Client: The target is the Rif1 N-terminal domain-containing protein from rosids. Its sequence is: MKTLITSNTKLNKSLGYSSLLNYQEQCSNSPPSLHALAESSCSFLHLIIADVSDDDEEIAAQALKCLGFMIYHPSIVATIPGENAKMVLESLAKHIIATKMKSICNLGVWCISVQQIEASVLAAHSNSLLQAVVHALDNPIGSLSTTFEAMQVSSF

The site combines helices and neighboring loops. Our starting 65-residue minibinder is: GIEEEIKEVREEIKELIEEIIRFAKSPDPDNQSEAFKEVLEMLRILFSLEELLYELEEELKEEEN

In silico complex, binder last:
Amino acid sequence: MKTLITSNTKLNKSLGYSSLLNYQEQCSNSPPSLHALAESSCSFLHLIIADVSDDDEEIAAQALKCLGFMIYHPSIVATIPGENAKMVLESLAKHIIATKMKSICNLGVWCISVQQIEASVLAAHSNSLLQAVVHALDNPIGSLSTTFEAMQVSSF
Amino acid sequence: GIEEEIKEVREEIKELIEEIIRFAKSPDPDNQSEAFKEVLEMLRILFSLEELLYELEEELKEEEN
Repeated sequence: MKTLITSNTKLNKSLGYSSLLNYQEQCSNSPPSLHALAESSCSFLHLIIADVSDDDEEIAAQALKCLGFMIYHPSIVATIPGENAKMVLESLAKHIIATKMKSICNLGVWCISVQQIEASVLAAHSNSLLQAVVHALDNPIGSLSTTFEAMQVSSF
Repeated sequence: GIEEEIKEVREEIKELIEEIIRFAKSPDPDNQSEAFKEVLEMLRILFSLEELLYELEEELKEEEN
């Protein structure tokens, strides 16, 4: 998975994220598997953050789905250093505003809605996150149903 | 029926989005953290409504076949 996600080819990168998303879904119902995934999650995090801004909609969407899973589960979030958690929030706020792809904008808002990041870290980013949410929802074509369909593979 | 439920859920989604935007544009810098907590709760409700809408639309497709 990690080797494929580091690839410069879109095919290999997409295969890597598809494998990671499937593995995450399998782990969500198994506490021992969640602990194992939590230990490896920091090694993926910087790769995922970089791919959130990918020009390819599929790659950016897969990165955001993986990110949402990682920041939703308390046992995984607990393994993320505070500086990396700040980096996640900054990336979300920035890319929700910067992207022209509605699916990416909506997936970013979904990540904000599911996150379980430490309250003190979250409070420091409240204004930028509020501005990102307003940007996403104030868009004149504002249905989130397409975003939800894309998220159905990731049952929480 | 199901078509009426879909219409009601879509209207509720529209109203909630408008409320989130109005609330999030509150410019009180002393209350931004509390405002963000309220926006988070409304976002979670919004995504729950989107999930319901998706399920209703899938059910309608099955009834038409």

Consultant: No binder here has been made or tested; all structures and outcomes are computed. Residues numbered above 100 are the target's, the rest the binder's.

Client: Take Ile21Gly, Leu40Phe, Glu50Gln and Glu51Asp. Ile21 contacts Leu137 and Asp138, Leu40 Ile112, Glu50 Leu144 and Ser145, and Glu51 Phe148. Is this predicted to bind worse than the start?

Consultant: Yes, far worse, by prediction. Phe40 shifts to Ser113, Gly21 only grazes Leu137, Gln50 loses the Ser145 hydrogen bond, and Asp51 disengages. Thinner packing probably contributes.

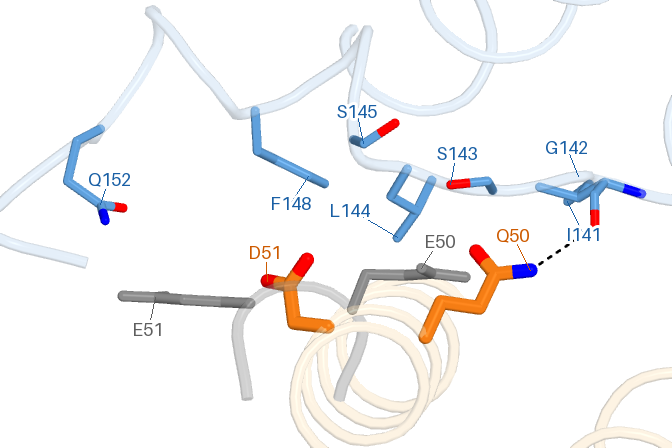
Glu50Gln and Glu51Asp near Leu144, Ser145 and Phe148, with old side chains gray, new ones orange and target residues blue. Dashes in these pictures mark polar contacts in a single prediction; only those that persist from model to model count as bonds in the text.

Client: Consider Ile20Pro, Ala24Lys, Ser33Asp and Glu51Lys. Ile20 touches Leu137 and Glu51 Phe148; Ala24 and Ser33 make glancing contacts. Would you anticipate a drop in predicted binding?

Consultant: Yes, much weaker binding is predicted. Lys24 gains a salt bridge to Asp138, but Lys25 loses its own, and Lys51 disengages. Proline may also distort the first helix.

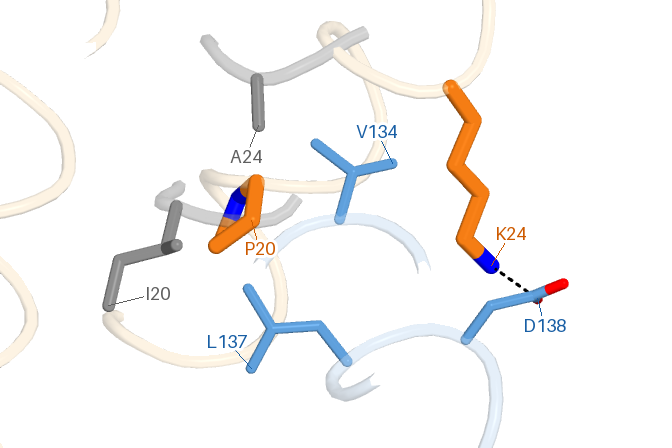
Ala24Lys and Ile20Pro beside Val134, Leu137 and Asp138.

Client: Evaluate Ile21Val, Gln32Ala, Phe36Leu and Glu50Ala. Ile21 contacts Leu137 and Asp138, Gln32 hydrogen-bonds to Asn127, Phe36 meets Ile112, Leu122, Leu129 and Leu130, and Glu50 bonds to Ser145.

Consultant: Predicted affinity increases, making this the working design. Val21 keeps its partners and Leu36 most of them, while both hydrogen bonds go. Smaller side chains may seat better, though the contacts don't explain the gain.

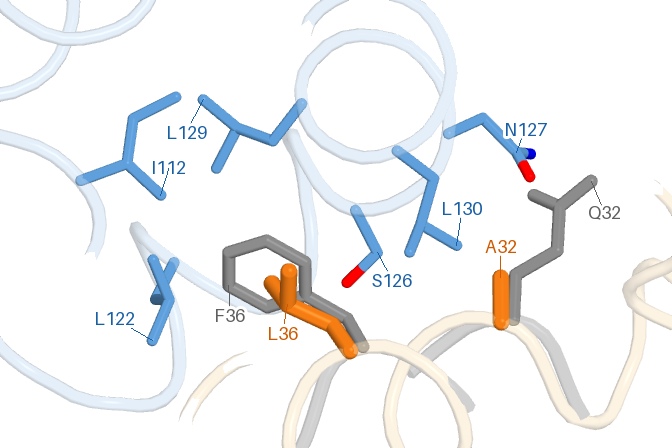
Phe36Leu and Gln32Ala near Leu122, Asn127, Leu129 and Leu130.

Client: Next come Leu36His, Phe47Asn, Glu51Gly and Tyr54Arg. Leu36 sits among target leucines, Phe47 against Val109, Trp110 and Met151; Glu51 and Tyr54 hardly engage. Would this be preferred?

Consultant: No, the working design is predicted to bind far better. The variant has no reliable placement, plausibly because polar groups replace two hydrophobic anchors.

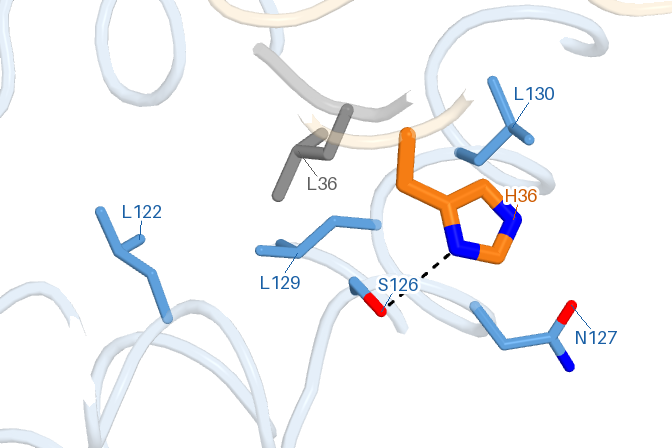
Leu36His by Leu122, Leu129 and Leu130.

Client: Explain what Ala32Glu, Leu43Phe, Glu51Leu and Tyr54Lys do. Leu43 rests on Val109, Ser113 and Val133; the others only brush the target.

Consultant: They severely impair modelled binding, and no convincing complex emerges. Phenylalanine might crowd leucine's spot, but the cause isn't isolated.

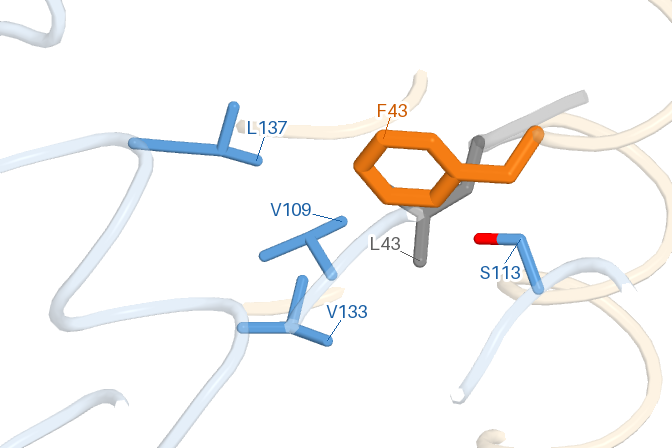
Leu43Phe near Val109, Ser113 and Val133.

Client: Val21 contacts Leu137, Ala32 skims Asn127, Leu43 meets Val109 and Val133, and Arg44 bonds to Ser113's backbone. Which way do Val21Gln, Ala32Gly, Leu43Lys and Arg44Glu push binding?

Consultant: Sharply downward in the prediction, with the pose uncertain. Burying lysine's charge between valines is probably costly.

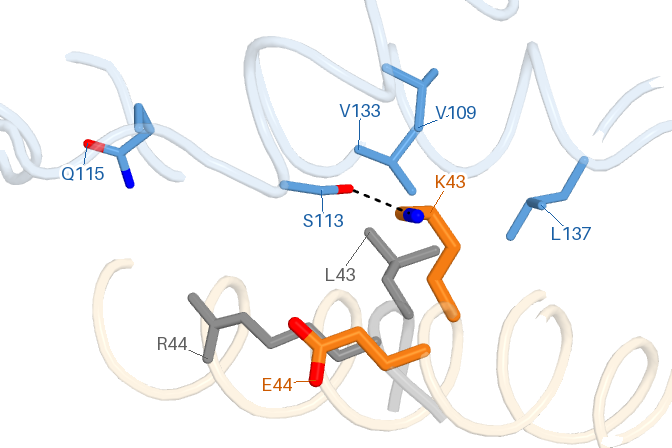
Leu43Lys and Arg44Glu around Val109, Ser113 and Val133.

Client: Now Ile17Glu, Lys25Arg, Ser33Ala and Leu40Lys. Ile17 touches Leu137, Lys25 pairs with Asp138, Ser33 grazes Ala123, and Leu40 meets Ile112. Is this expected to bind worse?

Consultant: No, it is expected to bind better, and becomes the working design. Glu17 hydrogen-bonds to Ser143 and Leu144's backbone, and Lys40 to Gln115's backbone. Arg25 keeps the salt bridge, Ala33 nestles against Ala123, and Arg10, Ile13 and Lys14 reach Ser145. Long polar side chains seem to suit these loops, whose backbones offer hydrogen-bond partners.

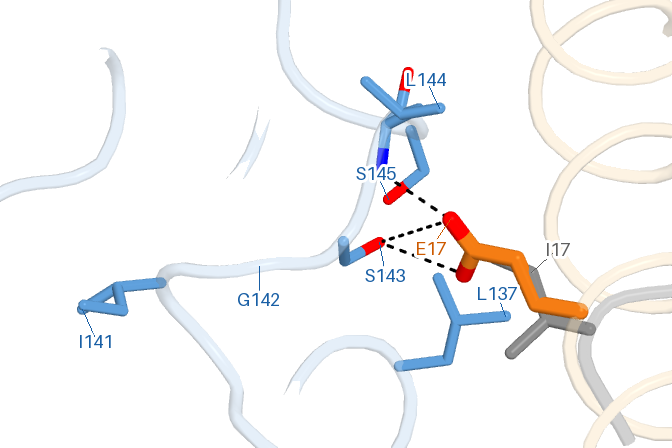
Ile17Glu beside Leu137, Ser143 and Leu144.

Client: Take Ile13Leu, Arg25Tyr, Leu53Tyr and Tyr54Trp. Ile13 and Leu53 touch Ser145, Arg25 pairs with Asp138, and Tyr54 bonds to Gln152. Would you anticipate lower computed affinity?

Consultant: Yes, weaker binding is expected. Leu13, Tyr53 and Trp54 gather on Phe148, apparently without repaying the lost salt bridge and hydrogen bonds.

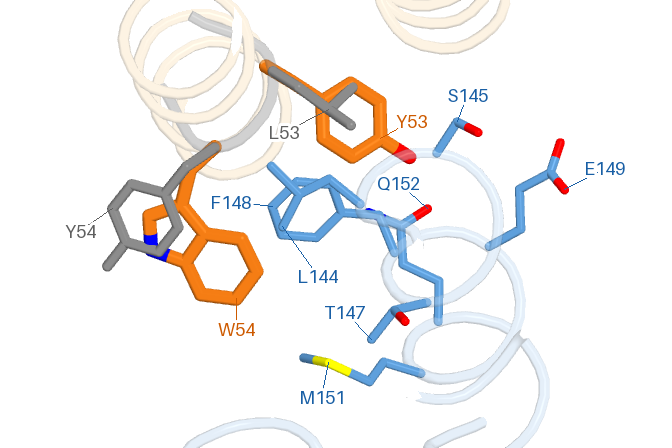
Tyr54Trp and Leu53Tyr near Ser145, Phe148 and Gln152.

Client: Evaluate Lys14Asp, Leu36Gln, Phe47Glu and Ala50Lys. Lys14 touches Ser145, Leu36 the leucine cluster, and both Phe47 and Ala50 now meet Leu144 and Met151.

Consultant: Computed affinity drops steeply, and no dependable pose remains. Those oily surfaces probably cannot compensate for stripping water from polar groups.

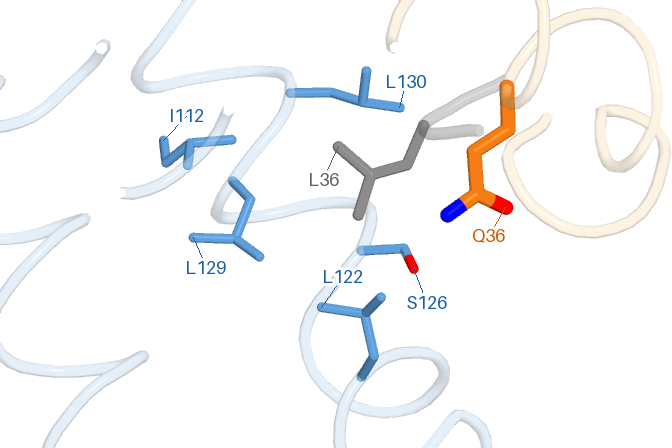
Leu36Gln, overlaid on the earlier pose, by Leu122, Leu129 and Leu130.

Client: Consider Arg10Glu, Lys14Gly, Leu43Phe and Glu51Asp. Arg10 and Lys14 engage Ser145, Leu43 Val109 and Val133, and Glu51 bonds to Ser155. Would this be preferred?

Consultant: No, predictions strongly favor the working design. Phe43 keeps leucine's partners, so it can fit. However, Glu10 and Gly14 let go, Asp51 misses Ser155, and Glu17 loses its hydrogen bonds, suggesting a loosened grip on the loops.

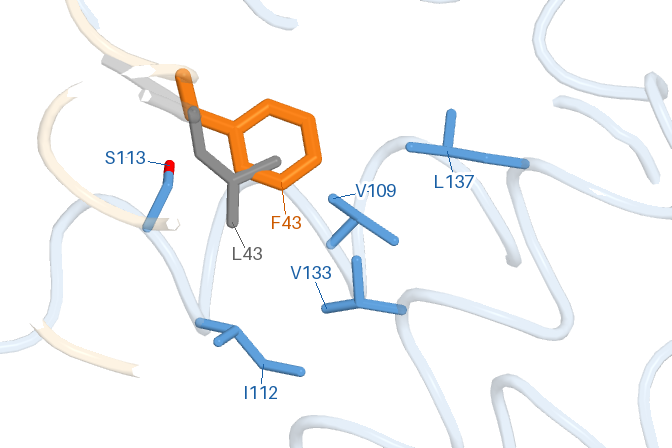
Leu43Phe against Val109, Ser113 and Val133.

Client: Explain what Ala32Asn, Ala33Leu, Phe47Trp and Glu51Arg do. The alanines touch Asn127 and Ala123 respectively, Phe47 lies against Trp110 and Met151, and Glu51 bonds to Ser155.

Consultant: They leave predicted binding about unchanged, so the working design stays. Trp47 keeps those partners and adds Asn106, Phe148 and Val153, but leaves Val109 and Ser113. Leu33 reaches Leu122, and Arg51 bonds to Val153's backbone. There seems to be room for a larger aromatic.

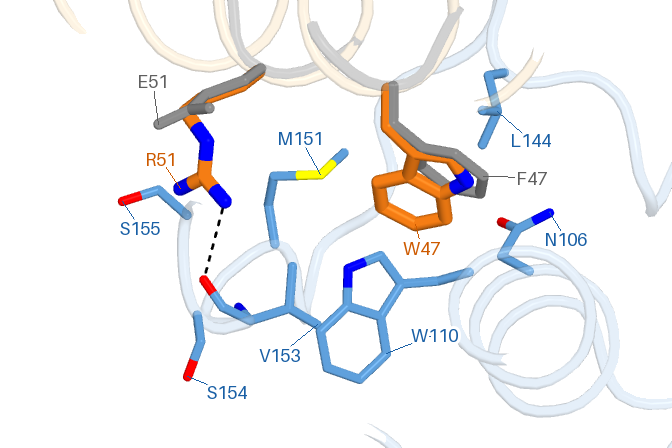
Phe47Trp and Glu51Arg around Trp110, Met151, Val153 and Ser155.

Client: Glu17 bonds to Ser143, Leu43 meets Val109 and Val133, Arg44 bonds to Phe156's backbone, and Glu57 to Thr147. Which way do Glu17Phe, Leu43Ile, Arg44Lys and Glu57Lys push binding?

Consultant: Far downward, as modelled. Ile43 retains its contacts, but the other three positions lose their hydrogen bonds, a likelier explanation. Phe17 still touches Leu137, yet its ring cannot replace a carboxylate.

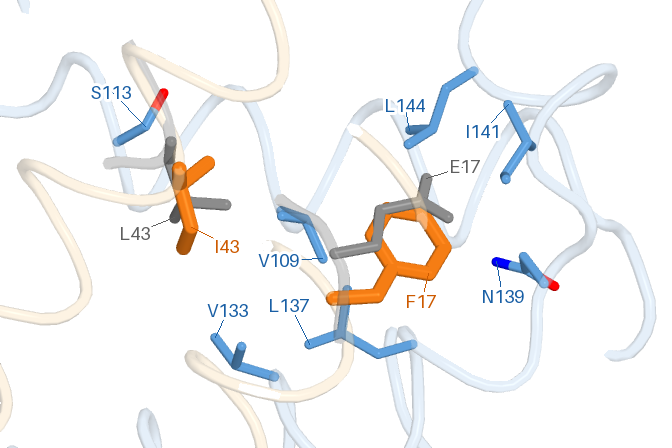
Glu17Phe and Leu43Ile near Val109, Val133, Leu137 and Leu144.

Client: Now Val21Asn, Ala24Gly, Arg44Glu and Tyr54Phe. Val21 contacts Leu137 and Asp138, Ala24 brushes Val134, Arg44 bonds to Phe156, and Tyr54 to Gln152. Is this predicted to bind worse?

Consultant: Yes, much worse is the prediction. Asn21 keeps only Leu137, Glu44 loses its hydrogen bond, and Phe54 lacks the hydroxyl for bonding to Gln152. Glycine may also weaken the helix.

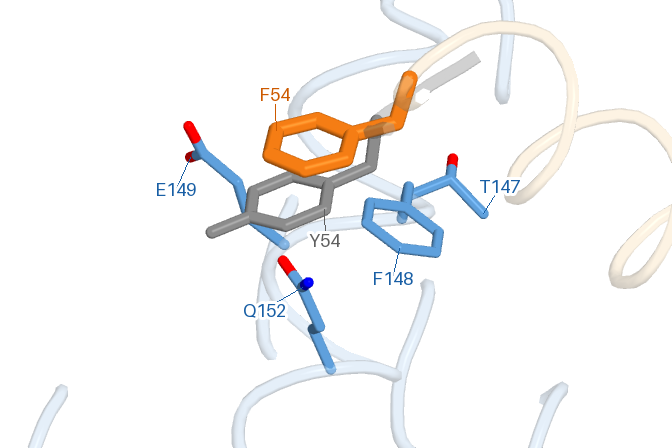
Tyr54Phe beside Thr147, Phe148 and Gln152.

Client: Take Glu17Tyr, Leu36Arg, Phe47Ile and Ala50Phe. Glu17 holds Ser143, Leu36 the leucine cluster, and Phe47 and Ala50 share Leu144 and Met151. Would you anticipate a decline in modelled binding?

Consultant: Yes, far weaker binding is predicted, without a trustworthy pose. Arginine among leucines is one suspect; losing the ring at 47 and adding bulk at 50 are others.

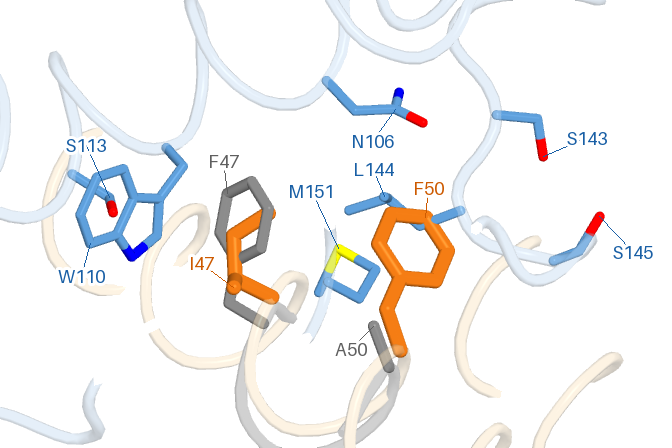
Phe47Ile and Ala50Phe, overlaid on the earlier pose, near Trp110, Leu144 and Met151.

Client: Evaluate Lys14Asn, Ala24Lys, Arg44Ile and Glu51Leu. Lys14 touches Ser145, Ala24 skims Val134, Arg44 bonds to Phe156, and Glu51 to Ser155.

Consultant: Predicted affinity decreases greatly. Lys24, Ile44 and Leu51 rest on Val134, Ser113 and Phe148 respectively, while Asn14 disengages. That packing apparently cannot offset the lost hydrogen bonds.

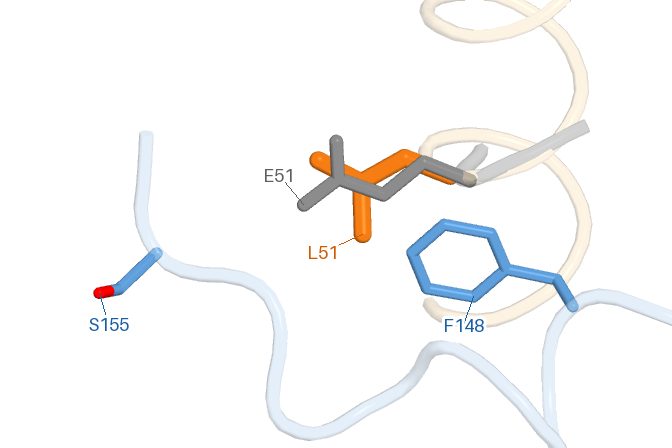
Glu51Leu near Phe148 and Ser155.

Client: Consider Ile13Leu, Glu17Asp, Lys40Tyr and Tyr54Gln. Ile13 contacts Leu144 and Ser145, while Glu17, Lys40 and Tyr54 bond to Ser143, Gln115 and Gln152 respectively. Would this be preferred?

Consultant: No, the working design is expected to bind far better. Leu13 loses Ser145, and those hydrogen bonds vanish. Asp17 keeps the charge but is probably too short to reach the loop.

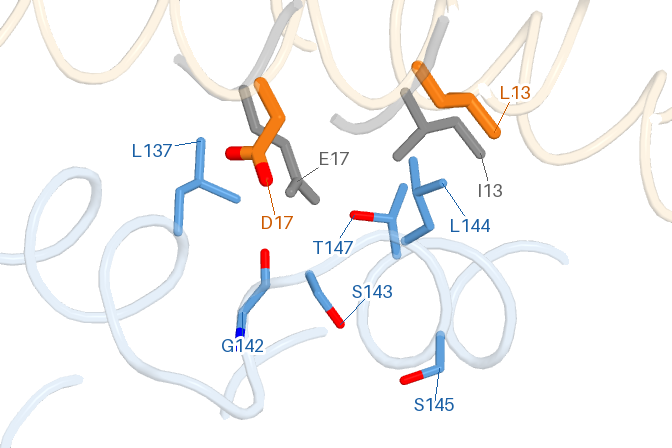
Glu17Asp and Ile13Leu by Leu137, Ser143, Leu144 and Ser145.

Client: Which design is best overall?

Consultant: The one carrying Ile21Val, Gln32Ala, Phe36Leu and Glu50Ala from step three, plus Ile17Glu, Lys25Arg, Ser33Ala and Leu40Lys from step seven. It is predicted to bind far better than the start, with a confidently modelled interface: GIEEEIKEVREEIKELEEEIVRFARSPDPDNAAEALKEVKEMLRILFSLAELLYELEEELKEEEN

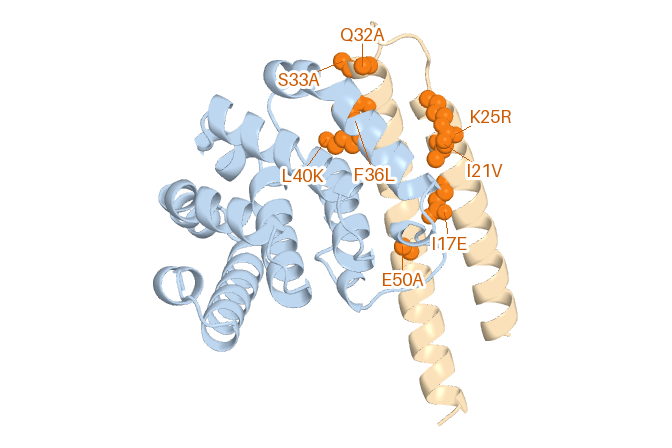
The final complex, target pale blue and binder pale orange, with side chains that differ from the start as orange spheres.

Client: What does this target want from a binder?

Consultant: The predictions favor a hydrophobic center: Leu36 among Leu122, Leu129 and Leu130, Leu43 against Val109 and Val133, an aromatic at 47 by Trp110 and Met151, Ile20 and Val21 on Leu137, and a small Ala50.

Around it, they favor polar side chains with reach: Glu17, Arg10 and Lys14 at the loop from Ser143 to Ser145, a positive charge at 25 for Asp138, and hydrogen bonds from Lys40, Arg44, Glu51, Tyr54 and Glu57.

They disfavor polar groups at 36, 43 and 47, glycine or proline in the helices, and shortening or removing the groups that hold the loops. Because every step combines mutations, each individual preference remains an inference.